Engineer: The target is a DUF1330 domain-containing protein from Acetobacteraceae bacterium.

Target sequence: MSPFLTPHQEKTLAEKRPAYVIAEVEITDPAAFQDYVAQAVPTLAPYGGRIIANNPPDPKEGARPAGNILIAMFDSLEDAQKWYHSAAYTPTIKMRQRAANTRLFIVEGVP

Starting minibinder: MKNQVYLFRPIIKDKKGNYYFFISIYYKGKKIKSFSSTKDKKNYKKYLKKYKKYKKYAKKKYKDDIIIYFFLVFN

Backbone model:
Amino acid sequence: MSPFLTPHQEKTLAEKRPAYVIAEVEITDPAAFQDYVAQAVPTLAPYGGRIIANNPPDPKEGARPAGNILIAMFDSLEDAQKWYHSAAYTPTIKMRQRAANTRLFIVEGVP
Amino acid sequence: MKNQVYLFRPIIKDKKGNYYFFISIYYKGKKIKSFSSTKDKKNYKKYLKKYKKYKKYAKKKYKDDIIIYFFLVFN
């Protein structure tokens, strides 16, 4: 039995980092926002994306977030990046911006 | 994409305190049916009745291929 991790085991441990798309969404046009959601949400699944939070925040400290908080989880930063720049998602960005004031960012998680 | 039927039912509250109740069914990215009402608490009962009708319609027509999205959004 080898006393060291194999190259495969080392790579597998490194590849266990999820990624999170986090958005503060202040809706300005509710009907337009519904249309955005209907186009955008289906674009997540091909990249393994899934919404894990989409609720009003419960502010505890600091400046209150503007609007609702959405968190989508991906198996990797690469998958989240591919989704955000995808041909399917990219056209919906203008729909979102017309319907809401948003701050959206992607952060890599821990293993 | 395996599941192509979506039933969306968001409830949205704006900064002025107005409520917007939406129900829509999308098939292959196209809106098939929709209902919306605005801002009056008495419309919540009407919204729930419409939601039950839309859900029944969607389950009958699309069975296990439907994805139901509910979310509540406050500004």
């Amino acid at each position: 039995m080898s006393p060291f991790l194999t190259p495969h085991q080392e790579k597998t441990l490194a590849e266990k980092r999820p990624a999170y798309v986090i958005a503060e969404v202040e809706i300005t046009d509710p009907a337009a926002f519904q249309d955005y959601v209907a186009q955008a949400v289906p674009t997540l699944a091909p990249y393994g994306g899934r919404i894990i939070a989409n609720n009003p925040p419960d502010p505890k400290e600091g400046a209150r977030p503007a609007g609702n908080i959405l968190i989508a989880m991906f198996d990797s930063l690469e998958d989240a990046q591919k989704w955000y720049h995808s041909a399917a998602y990219t056209p919906t960005i203008k729909m979102r911006q017309r319907a809401a004031n948003t701050r959206l960012f992607i952060v890599e998680g821990v293993p | 994409m395996k599941n192509q039927v979506y039933l969306f039912r968001p409830i949205i509250k704006d900064k002025k305190g107005n409520y917007y109740f939406f129900i829509s069914i999308y098939y292959k990215g196209k809106k098939i049916k929709s209902f919306s009402s605005t801002k009056d608490k008495k419309n919540y009962k009407k919204y729930l009745k419409k939601y039950k009708k839309y859900k029944k319609y969607a389950k009958k027509k699309y069975k296990d291929d439907i994805i139901i999205y509910f979310f509540l959004v406050f500004n």

Analyst: Every structure and binding outcome here is a computed prediction, not a measurement.

Engineer: Does the binder variant Y26W/L72K/V73F hold onto the target as well as the starting design?

Analyst: Yes, it is predicted to hold better, and it becomes the working design. On binder strand 4, V73 touches target I27 and N68, whereas the larger F73 reaches I27, F33, V37 and N54, plausibly filling a hydrophobic patch. Its neighbor goes from glancing contacts as leucine to backbone hydrogen bonds with target N54 and N68 as lysine. On strand 2, W26 trades tyrosine's hydrogen bond to target D35 for packing across D35, A38 and Q39, while binder G29 loses its bond to Q39. No single edit can take the credit.

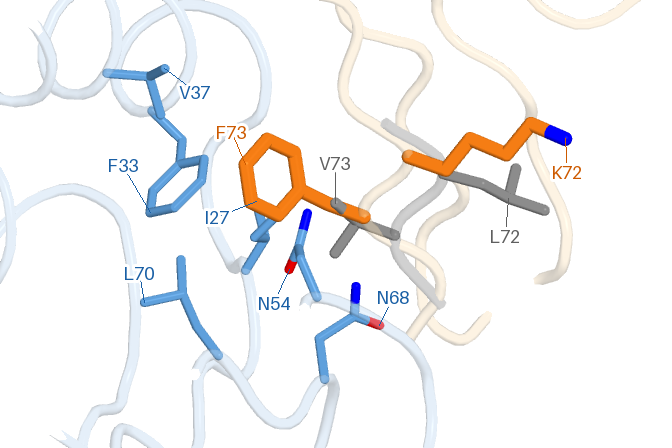
V73F and L72K near target I27, F33, V37, N54 and N68, with old side chains gray, new ones orange and target residues blue. Only one of the repeated predictions is pictured each time, with dashes for its possible hydrogen bonds; the text goes by what most predictions agree on, which may be fewer bonds.

Engineer: Is F71R/N75I likely to gain or lose affinity?

Analyst: Likely to lose it, so the working design stands. F71, on binder strand 4, lies against target V37, V41 and I51; arginine leaves that nonpolar surface and only grazes N54. At the binder's end, isoleucine still touches target I27 but gives up the hydrogen bond to its backbone and the contact with E26. Either edit could be responsible.

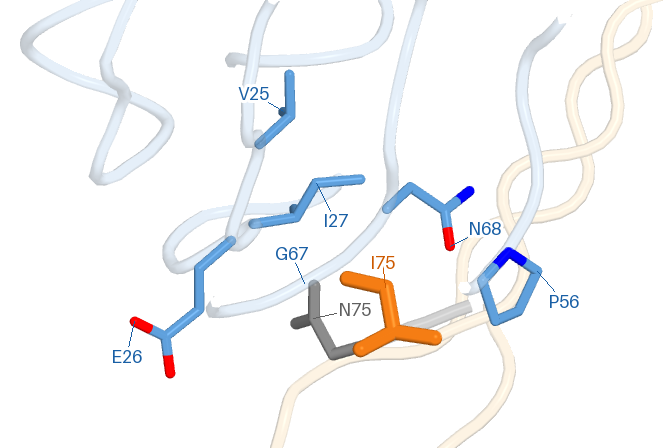
N75I beside target V25, E26 and I27.

Engineer: Would K31Y be expected to raise or lower binding?

Analyst: Lower it sharply, by prediction, so lysine stays. On binder strand 3, K31 forms a salt bridge with target D35. Tyrosine has no reliably modeled position, but it lacks the positive charge, which may explain the drop.

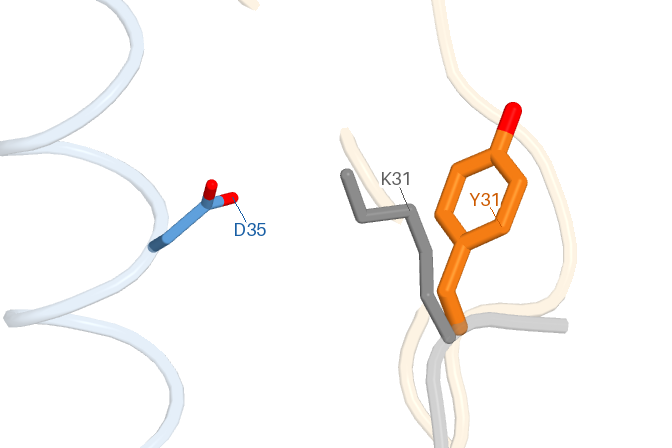
K31Y with target D35.

Engineer: Claim: F74Y binds better than the working design. Agree or disagree?

Analyst: Disagree; predicted binding is about equal, and the edit is not kept. Either ring on strand 4 rests on target P56, with the same backbone hydrogen bond to N68. The hydroxyl appears to add nothing.

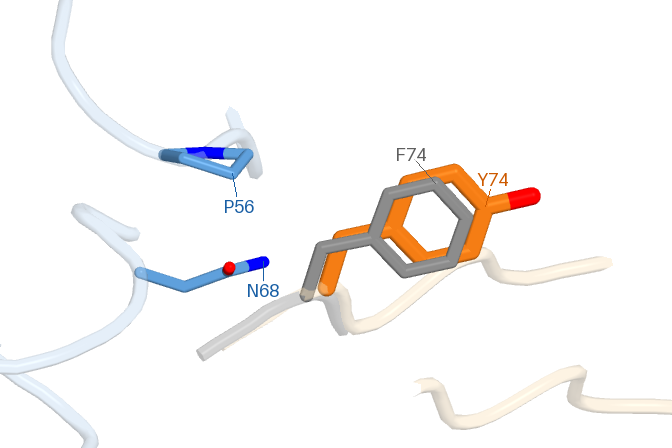
F74Y beside target P56 and N68.

Engineer: Does N75Q hold on as well as the working design?

Analyst: Yes, and even better in the model, so it is carried forward. Both terminal amides touch target E26 and I27 and hydrogen-bond to the I27 backbone. Elsewhere, binder K15 gains a bond to the target's A66 backbone, while binder P10, S24 and K72 lose interactions with target Q34 or N68. This mixed exchange does not clearly explain the gain.

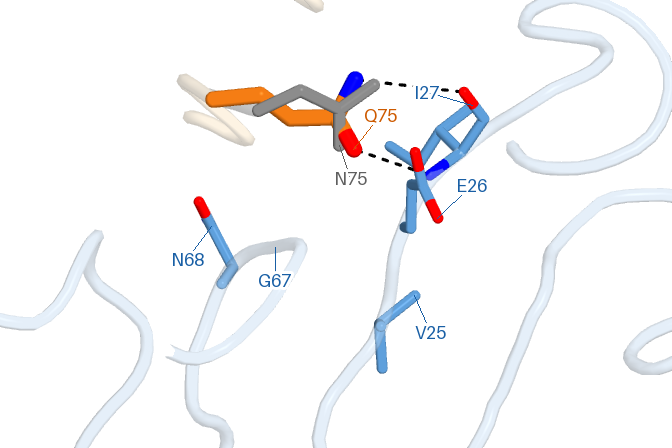
N75Q near target V25, E26 and I27.

Engineer: Assess whether Y6F/Y20H gains or loses affinity.

Analyst: Likely neither; predicted affinity holds, and neither edit is adopted. Binder position 6, on strand 1, still meets target P42, and position 20, on strand 2, still meets target P30. A ring against each proline may be enough.

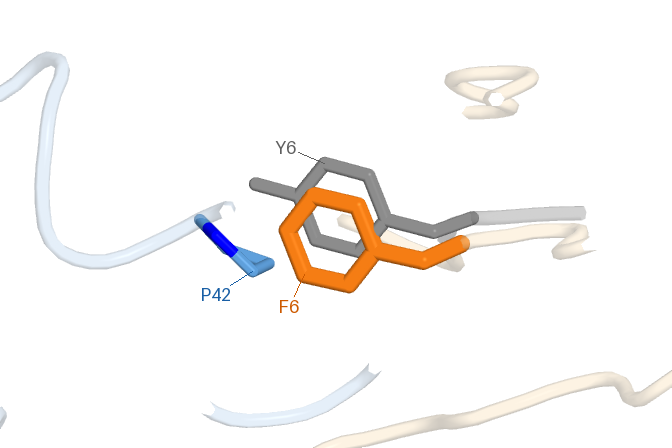
Y6F beside target P42.

Engineer: Relative to the working design, would P10I/Y47F raise or lower binding?

Analyst: The prediction is a large rise, making this the working design. On strand 1, P10 only brushes target Q34, while isoleucine settles against Q34 and V37. It offers more nonpolar surface and generally suits a strand better than proline. Binder F8 and F74 pick up target V41 and P56 respectively, though W26 loses target D35. Position 47, in the binder's helix, makes no lasting target contact either way, so P10I is the likelier cause, although it is not isolated.

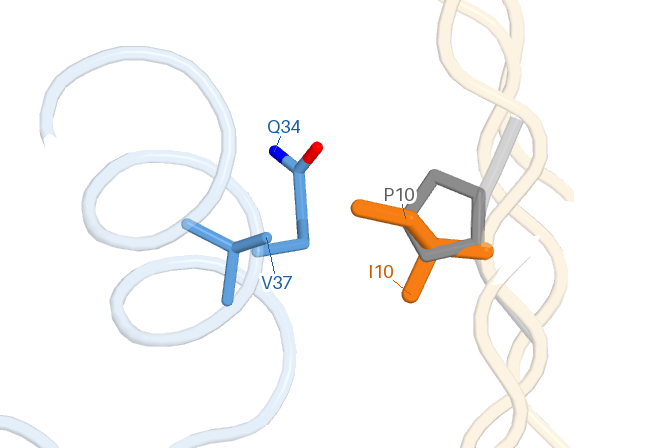
P10I with target Q34 and V37.

Engineer: Claim: Y6F/F8V/F73Y is a better binder. Agree?

Analyst: Disagree; it is predicted to bind far worse and is dropped. Binder F8, on strand 1, spans target V37, A38, V41 and P42, but valine reaches only A38. Y73 keeps phenylalanine's partners and adds target N54 and N68, yet brings a hydroxyl to a largely nonpolar patch. Binder F6 retains target P42, and F74 loses target P56. Both lost packing and added polarity could contribute.

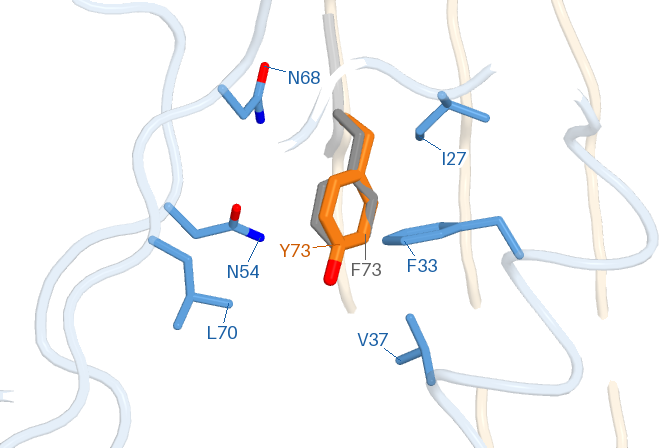
F73Y among target I27, F33, V37, N54 and N68.

Engineer: Does Y20H/F74L hold onto the target as well as before?

Analyst: Yes, just as well by prediction, leaving the working design unchanged. Histidine takes over tyrosine's contact with target P30, and leucine takes over phenylalanine's with target P56. Binder position 74 apparently does not need a ring.

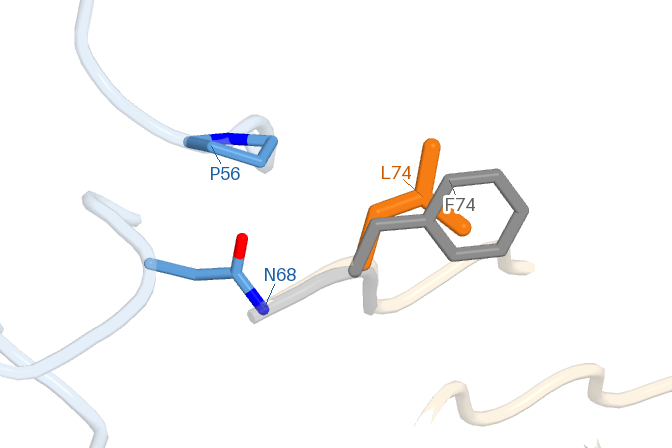
F74L beside target P56 and N68.

Engineer: Is Y6F alone likely to gain or lose affinity?

Analyst: Neither is expected, so tyrosine stays. Both rings lean on target P42, suggesting that the hydroxyl is dispensable.

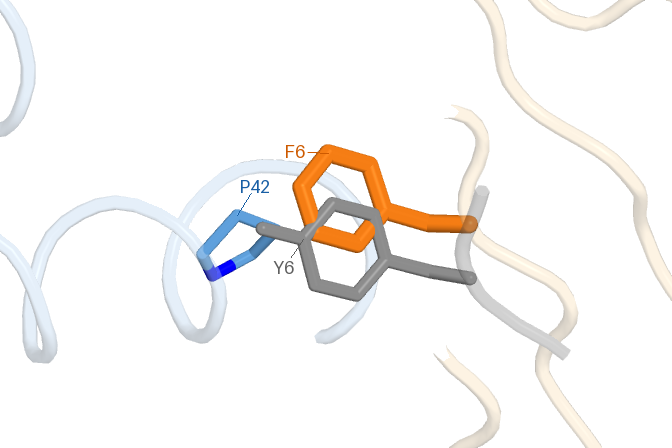
Y6F with target P42.

Engineer: Would D65N/F74L raise or lower binding?

Analyst: Neither; modeled binding is about the same, and the candidate is set aside. Binder loop position 65 has no persistent target contact, charged or neutral. Leucine here only skims target P56 and N68, where phenylalanine sits against P56, so that packing seems to matter little.

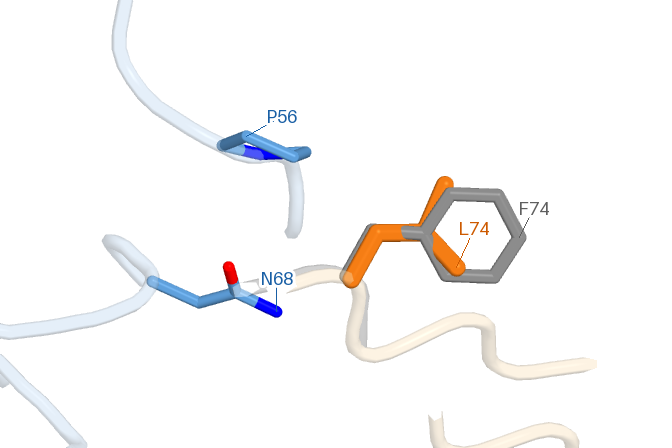
F74L near target P56 and N68.

Engineer: Claim: Y6F/K15I/F74L beats the working design. Agree or disagree?

Analyst: Disagree; it is predicted to be about equal and is not kept. Contacts with target P42 and P56 persist. Replacing K15 in a binder loop removes its salt bridge to target E26, while binder W26 regains target D35. That bridge may be dispensable, or its loss may be offset.

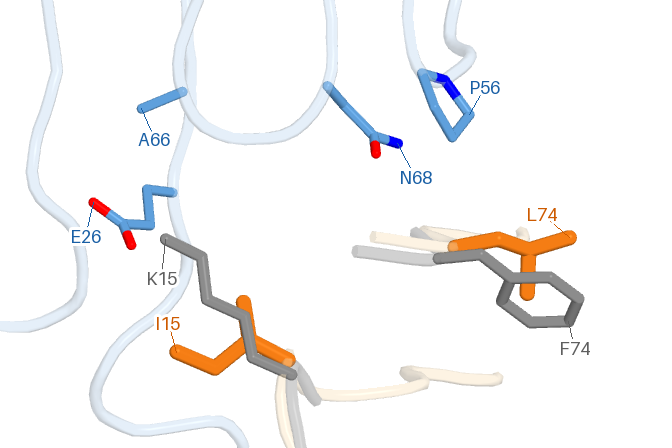
F74L and K15I with target E26, P56, A66 and N68.

Engineer: Does F73I/Q75N hold on as well as the working design?

Analyst: No, it is expected to hold less well, so both edits are discarded. Binder I73 keeps target I27 and F33 but exchanges V37 for N68. N75 makes the same contacts as glutamine, though it reverses an edit favored earlier. The loss therefore cannot be pinned on the missing ring alone.

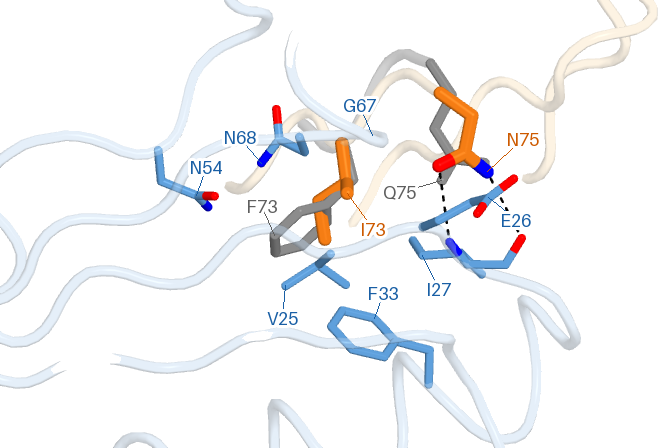
F73I and Q75N near target E26, I27, F33 and N68.

Engineer: Assess Y6F/F74L: a gain or a loss of affinity?

Analyst: Likely neither; computed affinity holds, and so does the working design. Binder F6 preserves the contact with target P42, and L74 sits more loosely by target P56 than phenylalanine does. Both positions again look tolerant.

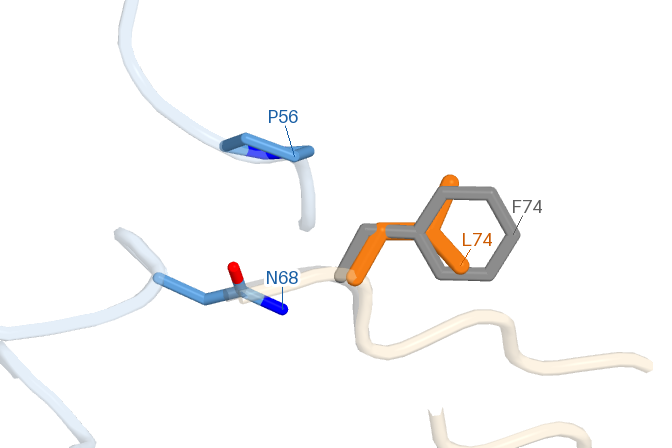
F74L alongside target P56 and N68.

Engineer: Would I10Q/Y27R be expected to raise or lower binding?

Analyst: Neither; predicted binding is about level, and the edits are not adopted. Glutamine covers target Q34 and V37 as isoleucine does and adds a hydrogen bond to the Q34 backbone, perhaps repaying the cost of burying an amide. Binder position 27, on strand 2, has no stable target contact with either side chain.

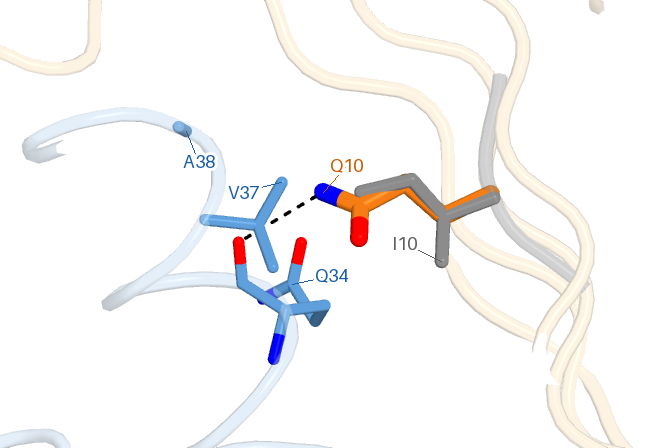
I10Q beside target Q34, V37 and A38.

Engineer: Claim: I12L/F73Y is a better binder. Agree or disagree?

Analyst: Disagree; it is predicted to bind far worse and is dropped. On strand 1, leucine keeps isoleucine's contacts with target I27 and P30. Y73 retains target I27, F33 and V37 and adds a hydrogen bond to N54. Both candidates containing F73Y fare badly, suggesting that removing its hydroxyl from water costs more than any new bond returns, although neither isolates the edit.

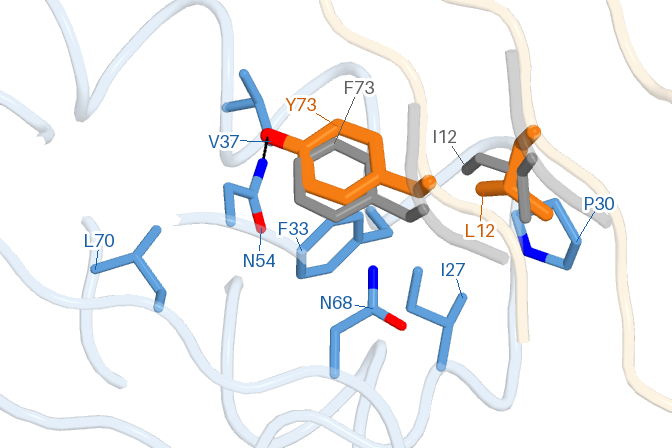
F73Y and I12L among target I27, P30, F33, V37 and N54.

Engineer: Which design is best overall?

Analyst: The one carrying P10I/Y26W/Y47F/L72K/V73F/N75Q. Its interface is confidently modeled, and it is predicted to bind far better than the start.

Final sequence: MKNQVYLFRIIIKDKKGNYYFFISIWYKGKKIKSFSSTKDKKNYKKFLKKYKKYKKYAKKKYKDDIIIYFFKFFQ

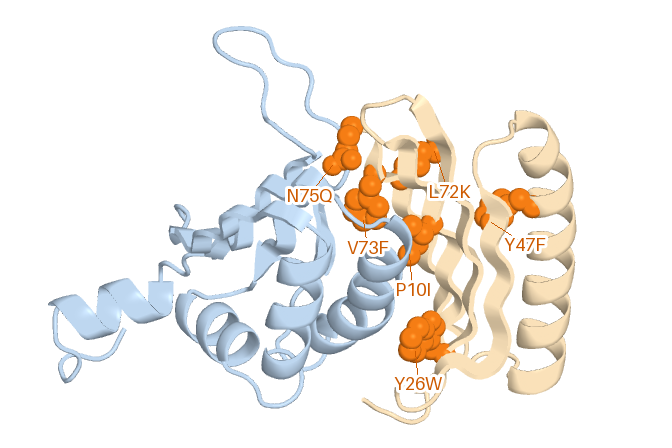
The final complex, with the target pale blue, the binder pale orange and side chains that differ from the start as orange spheres.

Engineer: What does this target want from a binder?

Analyst: The predictions favor a sheet that lays large nonpolar side chains around target V37: binder F8 reaching V41 and P42, F71 reaching I51, and F73 reaching I27 and F33. Binder position 10 does well with isoleucine or glutamine against target Q34 and V37, and W26 covers target A38 and Q39. Among polar contacts, they favor a positive charge at binder 31 facing target D35, and glutamine at 75 bonding to the target's I27 backbone.

Binder positions 6, 15, 20 and 74 tolerate the substitutions tried. The clearest thing to avoid is trading K31 for tyrosine. With less certainty, because the edits come in combination, the predictions also disfavor valine at 8, proline at 10, arginine at 71, tyrosine or isoleucine at 73, and isoleucine at 75.